Target, a TROVE domain-containing protein from a Chloroflexota bacterium (possibly a single domain): MSAKPSVEDTQPMKATPDPLPIIESLWSEKHPGQSEINLRGLLPAAKARGDQTYLAELLTVISRSLTMQGKTKIARKSLSTVERLLTTDMPRVRVMYLIERGRVFANSNEPSKASILWRSAWKVARDLGEQELANQAAQLHATLKKERPDIRDTHNPRDTGGLKSSAVAG

Starting antibody Fv: VH: EVQLVESGGGLVQPGGSLRLSCAASGFTFSLYFIHWVRQAPGKGLEWVGALYNPSYSFYNSNLKSRFTISRDTSKNTVYLQMNSLRAEDTAVYYCARGGEGDNILLFAYWGQGTLVTVSS VL: DIQMTQSPSSLSASVGDRVTITCRASESINKYLSWYQQKPGKAPKLLIYNANTLQSGVPSRFSGSGSGTDFTLTISSLQPEDFATYYCKQGNELPFTFGQGTKVEIK

Computed backbone of the complex, before any changes:
């Protein structure tokens, strides 16, 4: 799409717009409410760019901020939008989606579903070489199993996609 | 529009192996969990396991590790590999597609099933 | 594992009757109860999920209620195509488990 002509007459002629911010740089675990405000501030720019992968990622992190504030009903709405945006071309965002859907399950007293989603996220992330996301999923799963050791693990022992003890040391 | 078609059932001797197929159409295959559920003749339903993406499967721990769920990356097809078959594995085997949102693991749509008979 | 117990195991009814089937979970499953209809030689068909939400294309004579451990499927006016076996299933915890079924037969 060509740039819109002469919207701001004093600006230099640019062929490409400035890059959008790195979404995770706006995330703070200690301040999920402020993170939500800052992330939502990016929505108009993300929509204007038409970058569906960026938009899906942004909505996923918005959902995280909502879930960590206990606003799970609103978090679910954000994740439903992500679900409609997801394509096979967005494998990294699919991992993030699974992590956040699992977080909603955990915060809704559905730990078995959270466990399944976080194991799925870990395996997909590992296969993609997304080591940071794989570590996040493994840590979430390990914490859940410590809090709820009664959760049944349906892992097939012959399936090499199961979590390794060294991977969950976080 | 969502369609699931199982195949590969038949008569097999105890100790044998069989691979069932679930051909899927009408949806973006890689975005959904695919379940296997079985029903012994005259009995109720039992969840066997599920697959998400090619290598991420979960199983009913009560059925032990004789079953493996996989997919063909070139087709919209999920497989159930059954080894060391026993008479108790005689059942109609169904595949089912998962749901969405909070119901991502729901058995939303079902195939018509394929019969496996384990007998001498 | 969460046991799902259906009652009755079978019932006989006439077209037009109100039919009620119950399902009890051995521990709380929140709202994560689904109901399936199965006719002889056919696959199960999802009727209701999340205890009381009708699946798309299911007639409004079907309804569900309950939460926690006690759940009910109601058919407000039984039709000839409703003679089938009905299963409940909990979706709260692995392994997913089904009730033993309720056969609804023509009187």

The site was largely helical, with hydrophobic residues such as Leu98, Phe105, Ile116 and Leu117 set among charged ones. Antibody residues carry the prefix H: (heavy) or L: (light) and are numbered sequentially along each chain; unprefixed residues belong to the target. All structures and binding effects were computed, not measured. Each mutant was built from, and compared with, the best design so far, called the reference.

## Mutant 1: CDR-H2 and CDR-L3

In H:p.Ser55Leu + H:p.Ser57Thr + L:p.Asn92Ile, the first serine had hydrogen-bonded to Asp127, while the other two residues had only grazed the target. For predicted binding, the combination was strongly detrimental. No reliable pose emerged. Leucine could not have kept the Asp127 bond, but no mutation could be blamed individually.

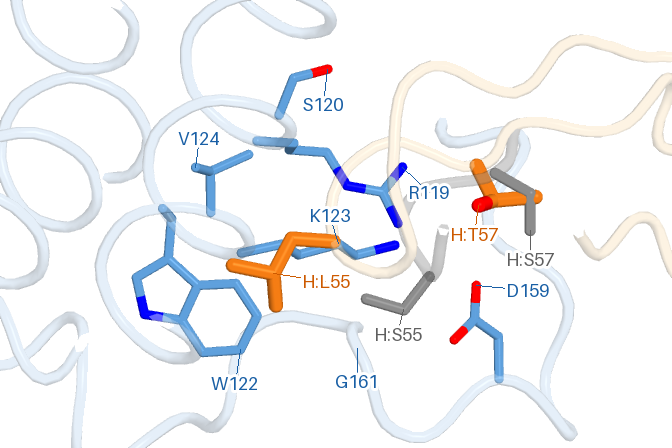
H:p.Ser55Leu + H:p.Ser57Thr overlaid on the reference pose near Lys123, Val124 and Asp159, with old side chains gray, new ones orange and target residues blue. These views use one predicted model apiece and draw its polar contacts as dashes; the text follows the consensus of the predictions, so the two can differ.

## Mutant 2: H:Ile104

H:p.Ile104Leu altered a CDR-H3 residue that lay against Phe105 and Leu117. The modelled hold on the target loosened sharply, and the complex could not be placed with confidence. Since the two residues are isomers, this patch probably depended on shape as well as hydrophobicity.

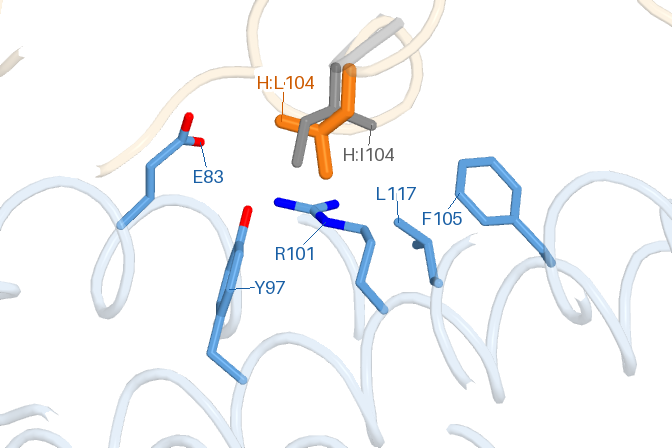
H:p.Ile104Leu beside Arg101, Phe105 and Leu117.

## Mutant 3: CDR-H2 and CDR-H3

H:p.Ser55Gly + H:p.Ser57Asn + H:p.Asp102Asn replaced the Asp127 partner, a serine skimming Asp159, and an aspartate salt-bridged to Arg76 and Arg101. Together they greatly weakened predicted binding, leaving no trustworthy pose. Losing a hydroxyl and a charge offered plausible, unseparated explanations.

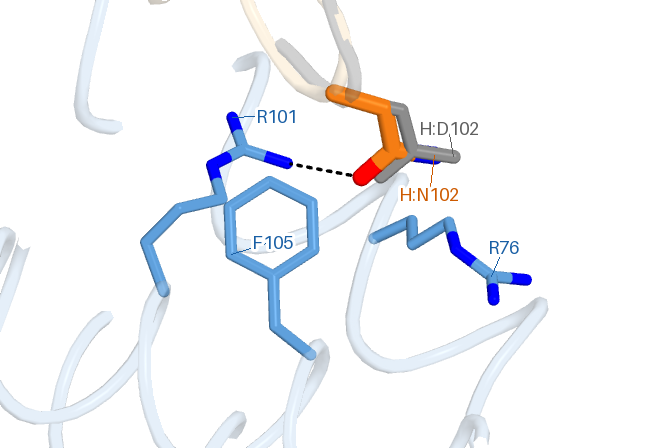
H:p.Asp102Asn with Arg76, Arg101 and Phe105.

## Mutant 4: L:Tyr32

L:p.Tyr32Asp removed a CDR-L1 tyrosine that rested on Glu110 and hydrogen-bonded to it. In the model, this was highly beneficial, and the mutant became the reference. The aspartate formed a salt bridge with Lys113. As the pose shifted, H:Leu105 reached Leu117, L:Asn30 bonded to the Asn109 backbone, and the L:Asn92 backbone bonded to Ser112. These gains apparently outweighed repulsion from nearby Glu110.

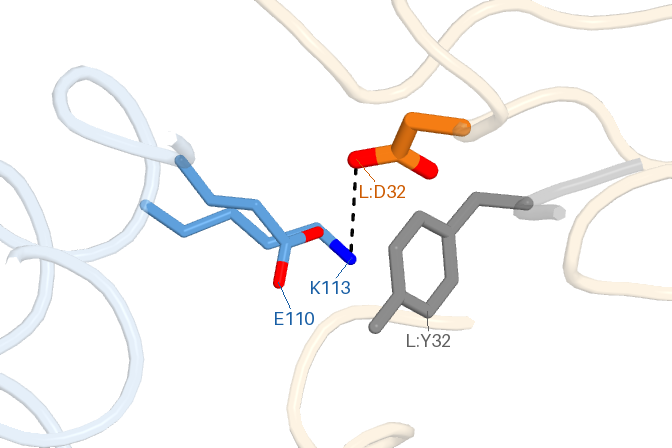
L:p.Tyr32Asp with Glu110 and Lys113.

## Mutant 5: H:Leu31

H:p.Leu31Gln changed a CDR-H1 leucine that now leaned on Leu86. The predicted grip loosened considerably. Glutamine merely brushed Gln34, and the displaced binder lost the H:Ser55 bond to Asp127, along with packing of H:Asp102 on Arg76 and H:Ile104 on Leu117. The cost seemed to lie in this wider rearrangement.

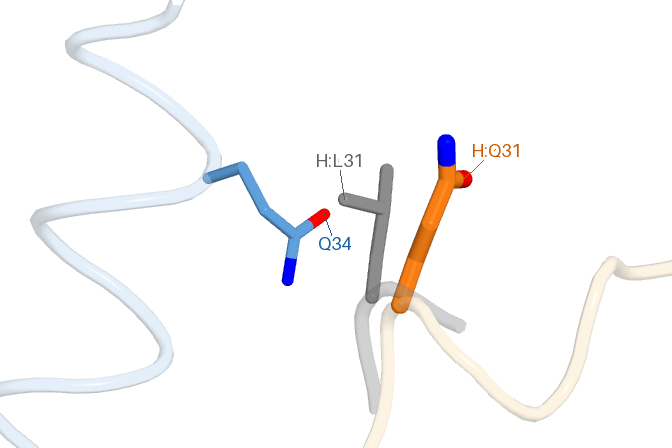
H:p.Leu31Gln near Gln34, with the earlier binder overlaid on the new pose.

## Mutant 6: H:Tyr56

H:p.Tyr56Asp replaced a CDR-H2 ring lying across Arg119, Ser120 and Lys123. It strengthened computed binding and was carried forward. The aspartate bridged to both basic residues and hydrogen-bonded to the side chain and backbone of Ser120. In the adjusted pose, the H:Ser57 backbone bonded to Arg119, and H:Phe58 packed against that arginine. A compact anion appeared to suit this positive patch better than a ring.

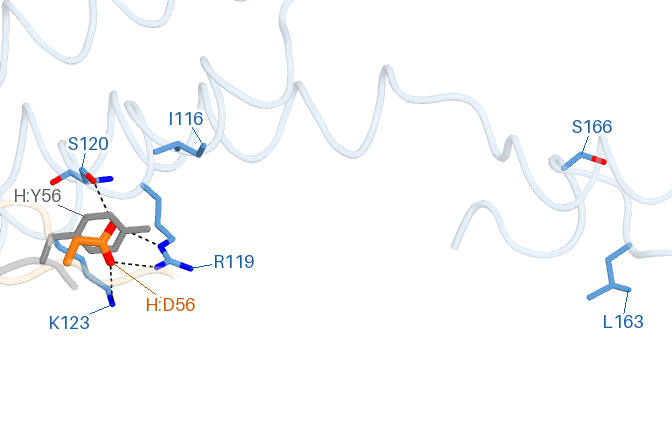
H:p.Tyr56Asp among Arg119, Ser120 and Lys123.

## Mutant 7: Two phenylalanines and L:Asp32

H:p.Phe33Lys + H:p.Phe58Gln + L:p.Asp32Arg exchanged two rings covering Ile116, which also touched Leu117 and Arg119 respectively, and the partner of Lys113. The predicted effect was severely detrimental, with no dependable pose. Lost hydrophobic cover and added positive charge near Lys113 may both have contributed.

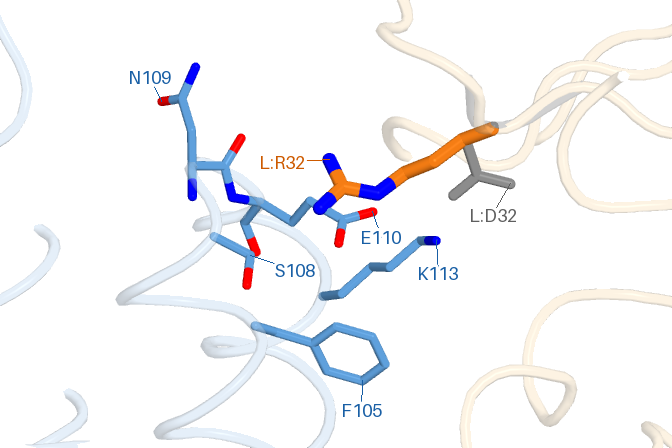
L:p.Asp32Arg overlaid on the reference pose near Glu110 and Lys113.

## Mutant 8: H:Gly101

H:p.Gly101Trp added a side chain where the CDR-H3 backbone had hydrogen-bonded to Glu83. The modelled hold slackened markedly. Tryptophan met Leu79 and Arg101 and bonded to Ser80, but the pose moved: H:Asp102 lost its Arg101 bridge and Arg76 packing, and H:Tyr52 left Val124. The bulk probably displaced contacts worth more than those it made.

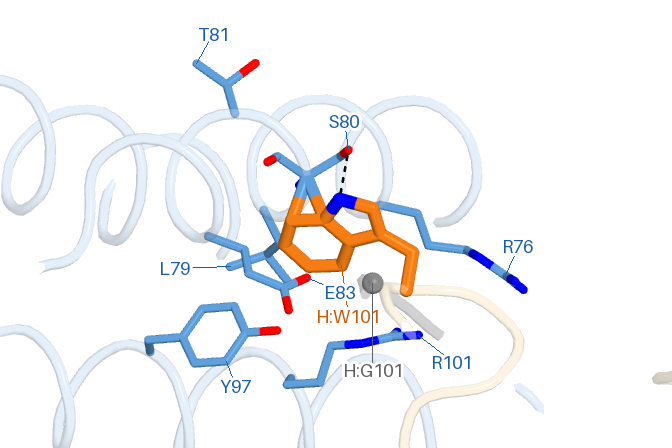
H:p.Gly101Trp near Leu79, Ser80, Glu83 and Arg101.

## Mutant 9: H:Glu100

H:p.Glu100Thr removed a negative charge close to Glu83. This left predicted binding essentially as it was, and the reference stood. Threonine made only glancing contact with Glu83 in a shifted pose, suggesting that the repulsion had cost little.

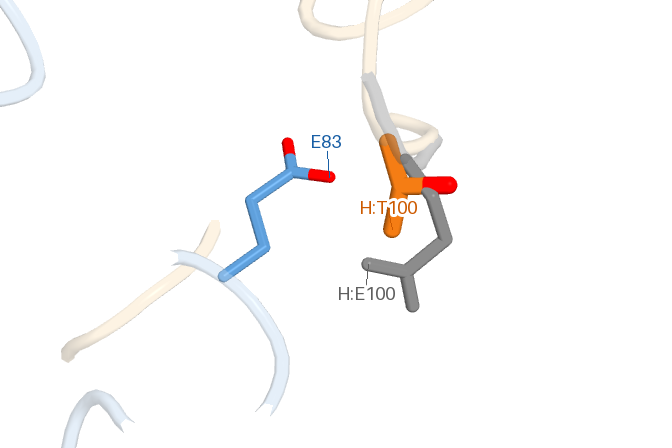
H:p.Glu100Thr beside Glu83.

## Mutant 10: CDR-H2 and CDR-L1

In H:p.Tyr52Ser + H:p.Phe58Tyr + L:p.Asp32Leu, the original residues had respectively covered Leu98, Ser120 and Val124, packed against Ile116 and Arg119, and paired with Lys113. The set was computed to be very detrimental. H:Ser52 offered only a bond to Ser120, H:Tyr58 kept Ile116 but not Arg119, and L:Leu32 rested on Glu110. The H:Ser30 backbone gained a bond to Arg94, while H:Ser57 lost its bond to Arg119. Reduced packing and the missing salt bridge were both likely costs.

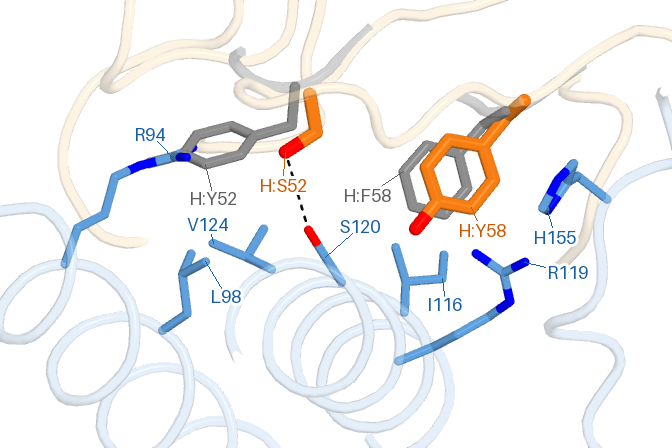
H:p.Tyr52Ser + H:p.Phe58Tyr near Leu98, Ile116, Arg119, Ser120 and Val124.

## Mutant 11: CDR-H1 and CDR-H3

H:p.Ser30Leu + H:p.Asp102Glu + H:p.Leu105Trp enlarged a serine at the edge of Thr88 and Arg94, the aspartate bridging Arg76 and Arg101, and a leucine against Lys113, Ile116 and Leu117. The predicted hold loosened. H:Leu30 packed against Thr88 and Arg94, but H:Glu102 bridged only Arg76, H:Trp105 traded Leu117 for Ser112, and H:Tyr52 lost Val124. The larger CDR-H3 residues may have fitted less well, although neither was tested alone.

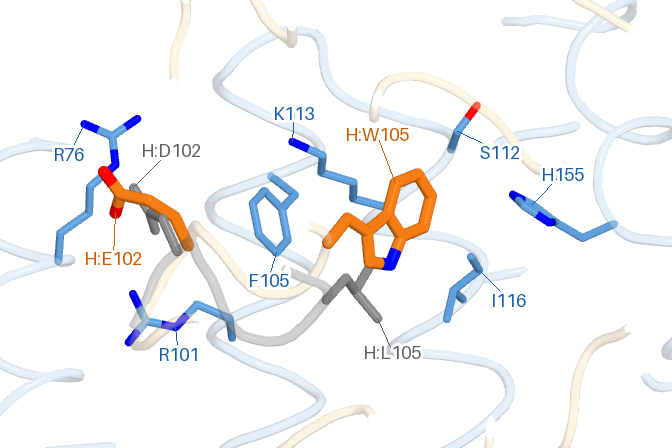
H:p.Asp102Glu + H:p.Leu105Trp near Arg76, Arg101, Ser112, Lys113 and Ile116.

## Mutant 12: H:Asp102

H:p.Asp102Asn, now on its own, neutralized the residue that paired with Arg76 and Arg101 and lay against Phe105. It drastically weakened modelled binding, and no credible pose remained. Asparagine is nearly the same size, so the charge was probably decisive; this mutation might have sufficed to explain mutant 3.

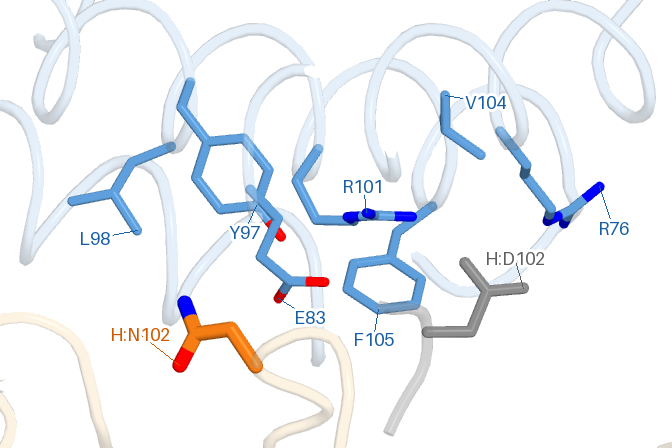
H:p.Asp102Asn overlaid on the reference pose near Arg76, Arg101 and Phe105.

## Mutant 13: H:Leu31

H:p.Leu31Lys replaced the leucine, then in contact with Leu86 and Arg94. For predicted binding it was neutral, and it was not retained. Lysine only skirted Glu83, Leu86 and Arg94, while a shift brought H:Ser55 against Lys123 and Val124, and H:Glu100 against Glu83. Leucine thus seemed dispensable, though the contacts did not clearly explain why lysine was tolerated and glutamine was not.

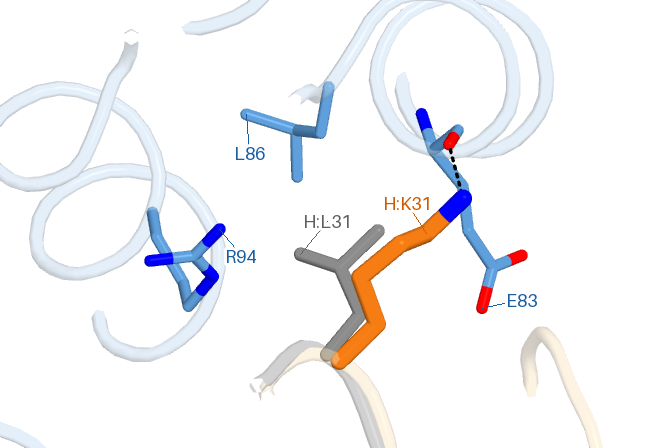
H:p.Leu31Lys near Glu83, Leu86 and Arg94.

## Mutant 14: H:Ser57

H:p.Ser57Trp enlarged a residue whose backbone bonded to Arg119. The computed hold was about unchanged, so the reference was kept. Tryptophan lightly touched His155 and Asp159 to Gly161, while H:Asp56 lost its side-chain bond and packing with Ser120. The position apparently had room for bulk but gained nothing overall from it.

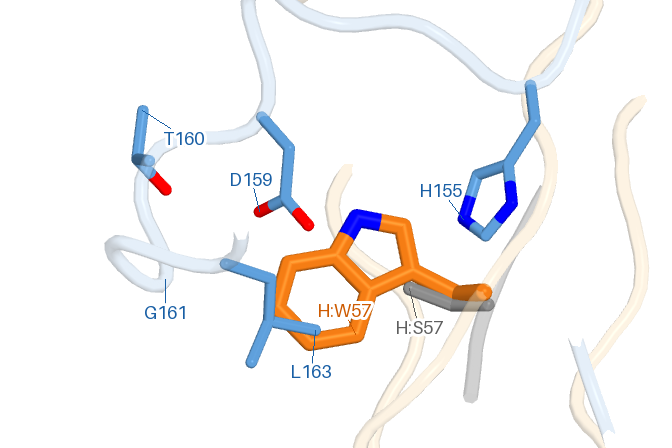
H:p.Ser57Trp near His155, Asp159, Thr160 and Gly161, with the earlier binder overlaid on the new pose.

## Mutant 15: Three heavy-chain loops

H:p.Thr28Ser + H:p.Pro54Ser + H:p.Glu100Thr changed a threonine grazing Thr88, a proline against Val124, and the glutamate near Glu83. The combination strengthened predicted binding and was adopted. H:Ser28 still grazed Thr88, H:Ser54 made no stable contact, and H:Thr100 packed against Glu83. H:Ser55 settled onto Lys123 and Val124, whereas H:Leu31 left Leu86 and H:Leu105 left Leu117. Because H:p.Glu100Thr alone had been neutral, the gain presumably needed at least one new serine, perhaps through a more pliable CDR-H2.

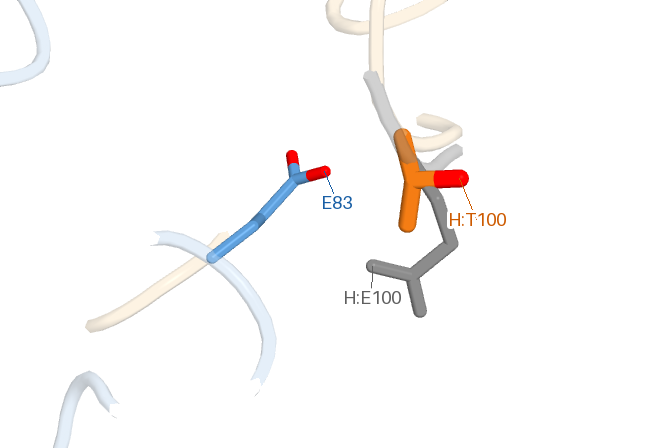
H:p.Glu100Thr beside Glu83.

## The resulting design

The best design overall carried H:p.Thr28Ser + H:p.Pro54Ser + H:p.Tyr56Asp + H:p.Glu100Thr + L:p.Tyr32Asp. Its interface was confidently modelled, and its predicted binding far exceeded that of the starting antibody.

Its sequence: VH: EVQLVESGGGLVQPGGSLRLSCAASGFSFSLYFIHWVRQAPGKGLEWVGALYNSSDSFYNSNLKSRFTISRDTSKNTVYLQMNSLRAEDTAVYYCARGGTGDNILLFAYWGQGTLVTVSS VL: DIQMTQSPSSLSASVGDRVTITCRASESINKDLSWYQQKPGKAPKLLIYNANTLQSGVPSRFSGSGSGTDFTLTISSLQPEDFATYYCKQGNELPFTFGQGTKVEIK

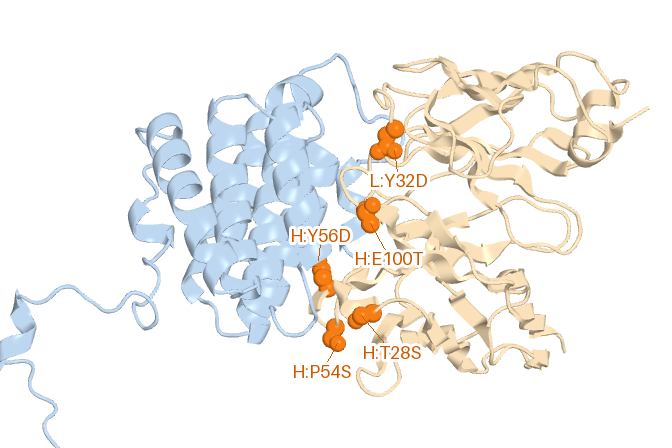
The whole final complex, with the target pale blue, the binder pale orange and side chains differing from the start as orange spheres.

The predictions favored short acidic side chains facing the target's basic residues: H:Asp102 at Arg76 and Arg101, H:Asp56 at Arg119 and Lys123, and L:Asp32 at Lys113. Between these, they favored closely fitted hydrophobic contacts, most clearly H:Ile104 on Phe105 and Leu117. H:Phe33, H:Phe58 and H:Leu105 around Ile116, H:Tyr52 on Leu98 and Val124, and the H:Ser55 hydroxyl at Asp127 also appeared worth keeping, although they were changed only in combinations. H:Ser57 and H:Glu100 each tolerated a substitution, and H:Leu31 accepted lysine but not glutamine. The predictions argued against neutralizing H:Asp102, placing bulk at H:Gly101, or assuming that even an isomer could stand in for H:Ile104.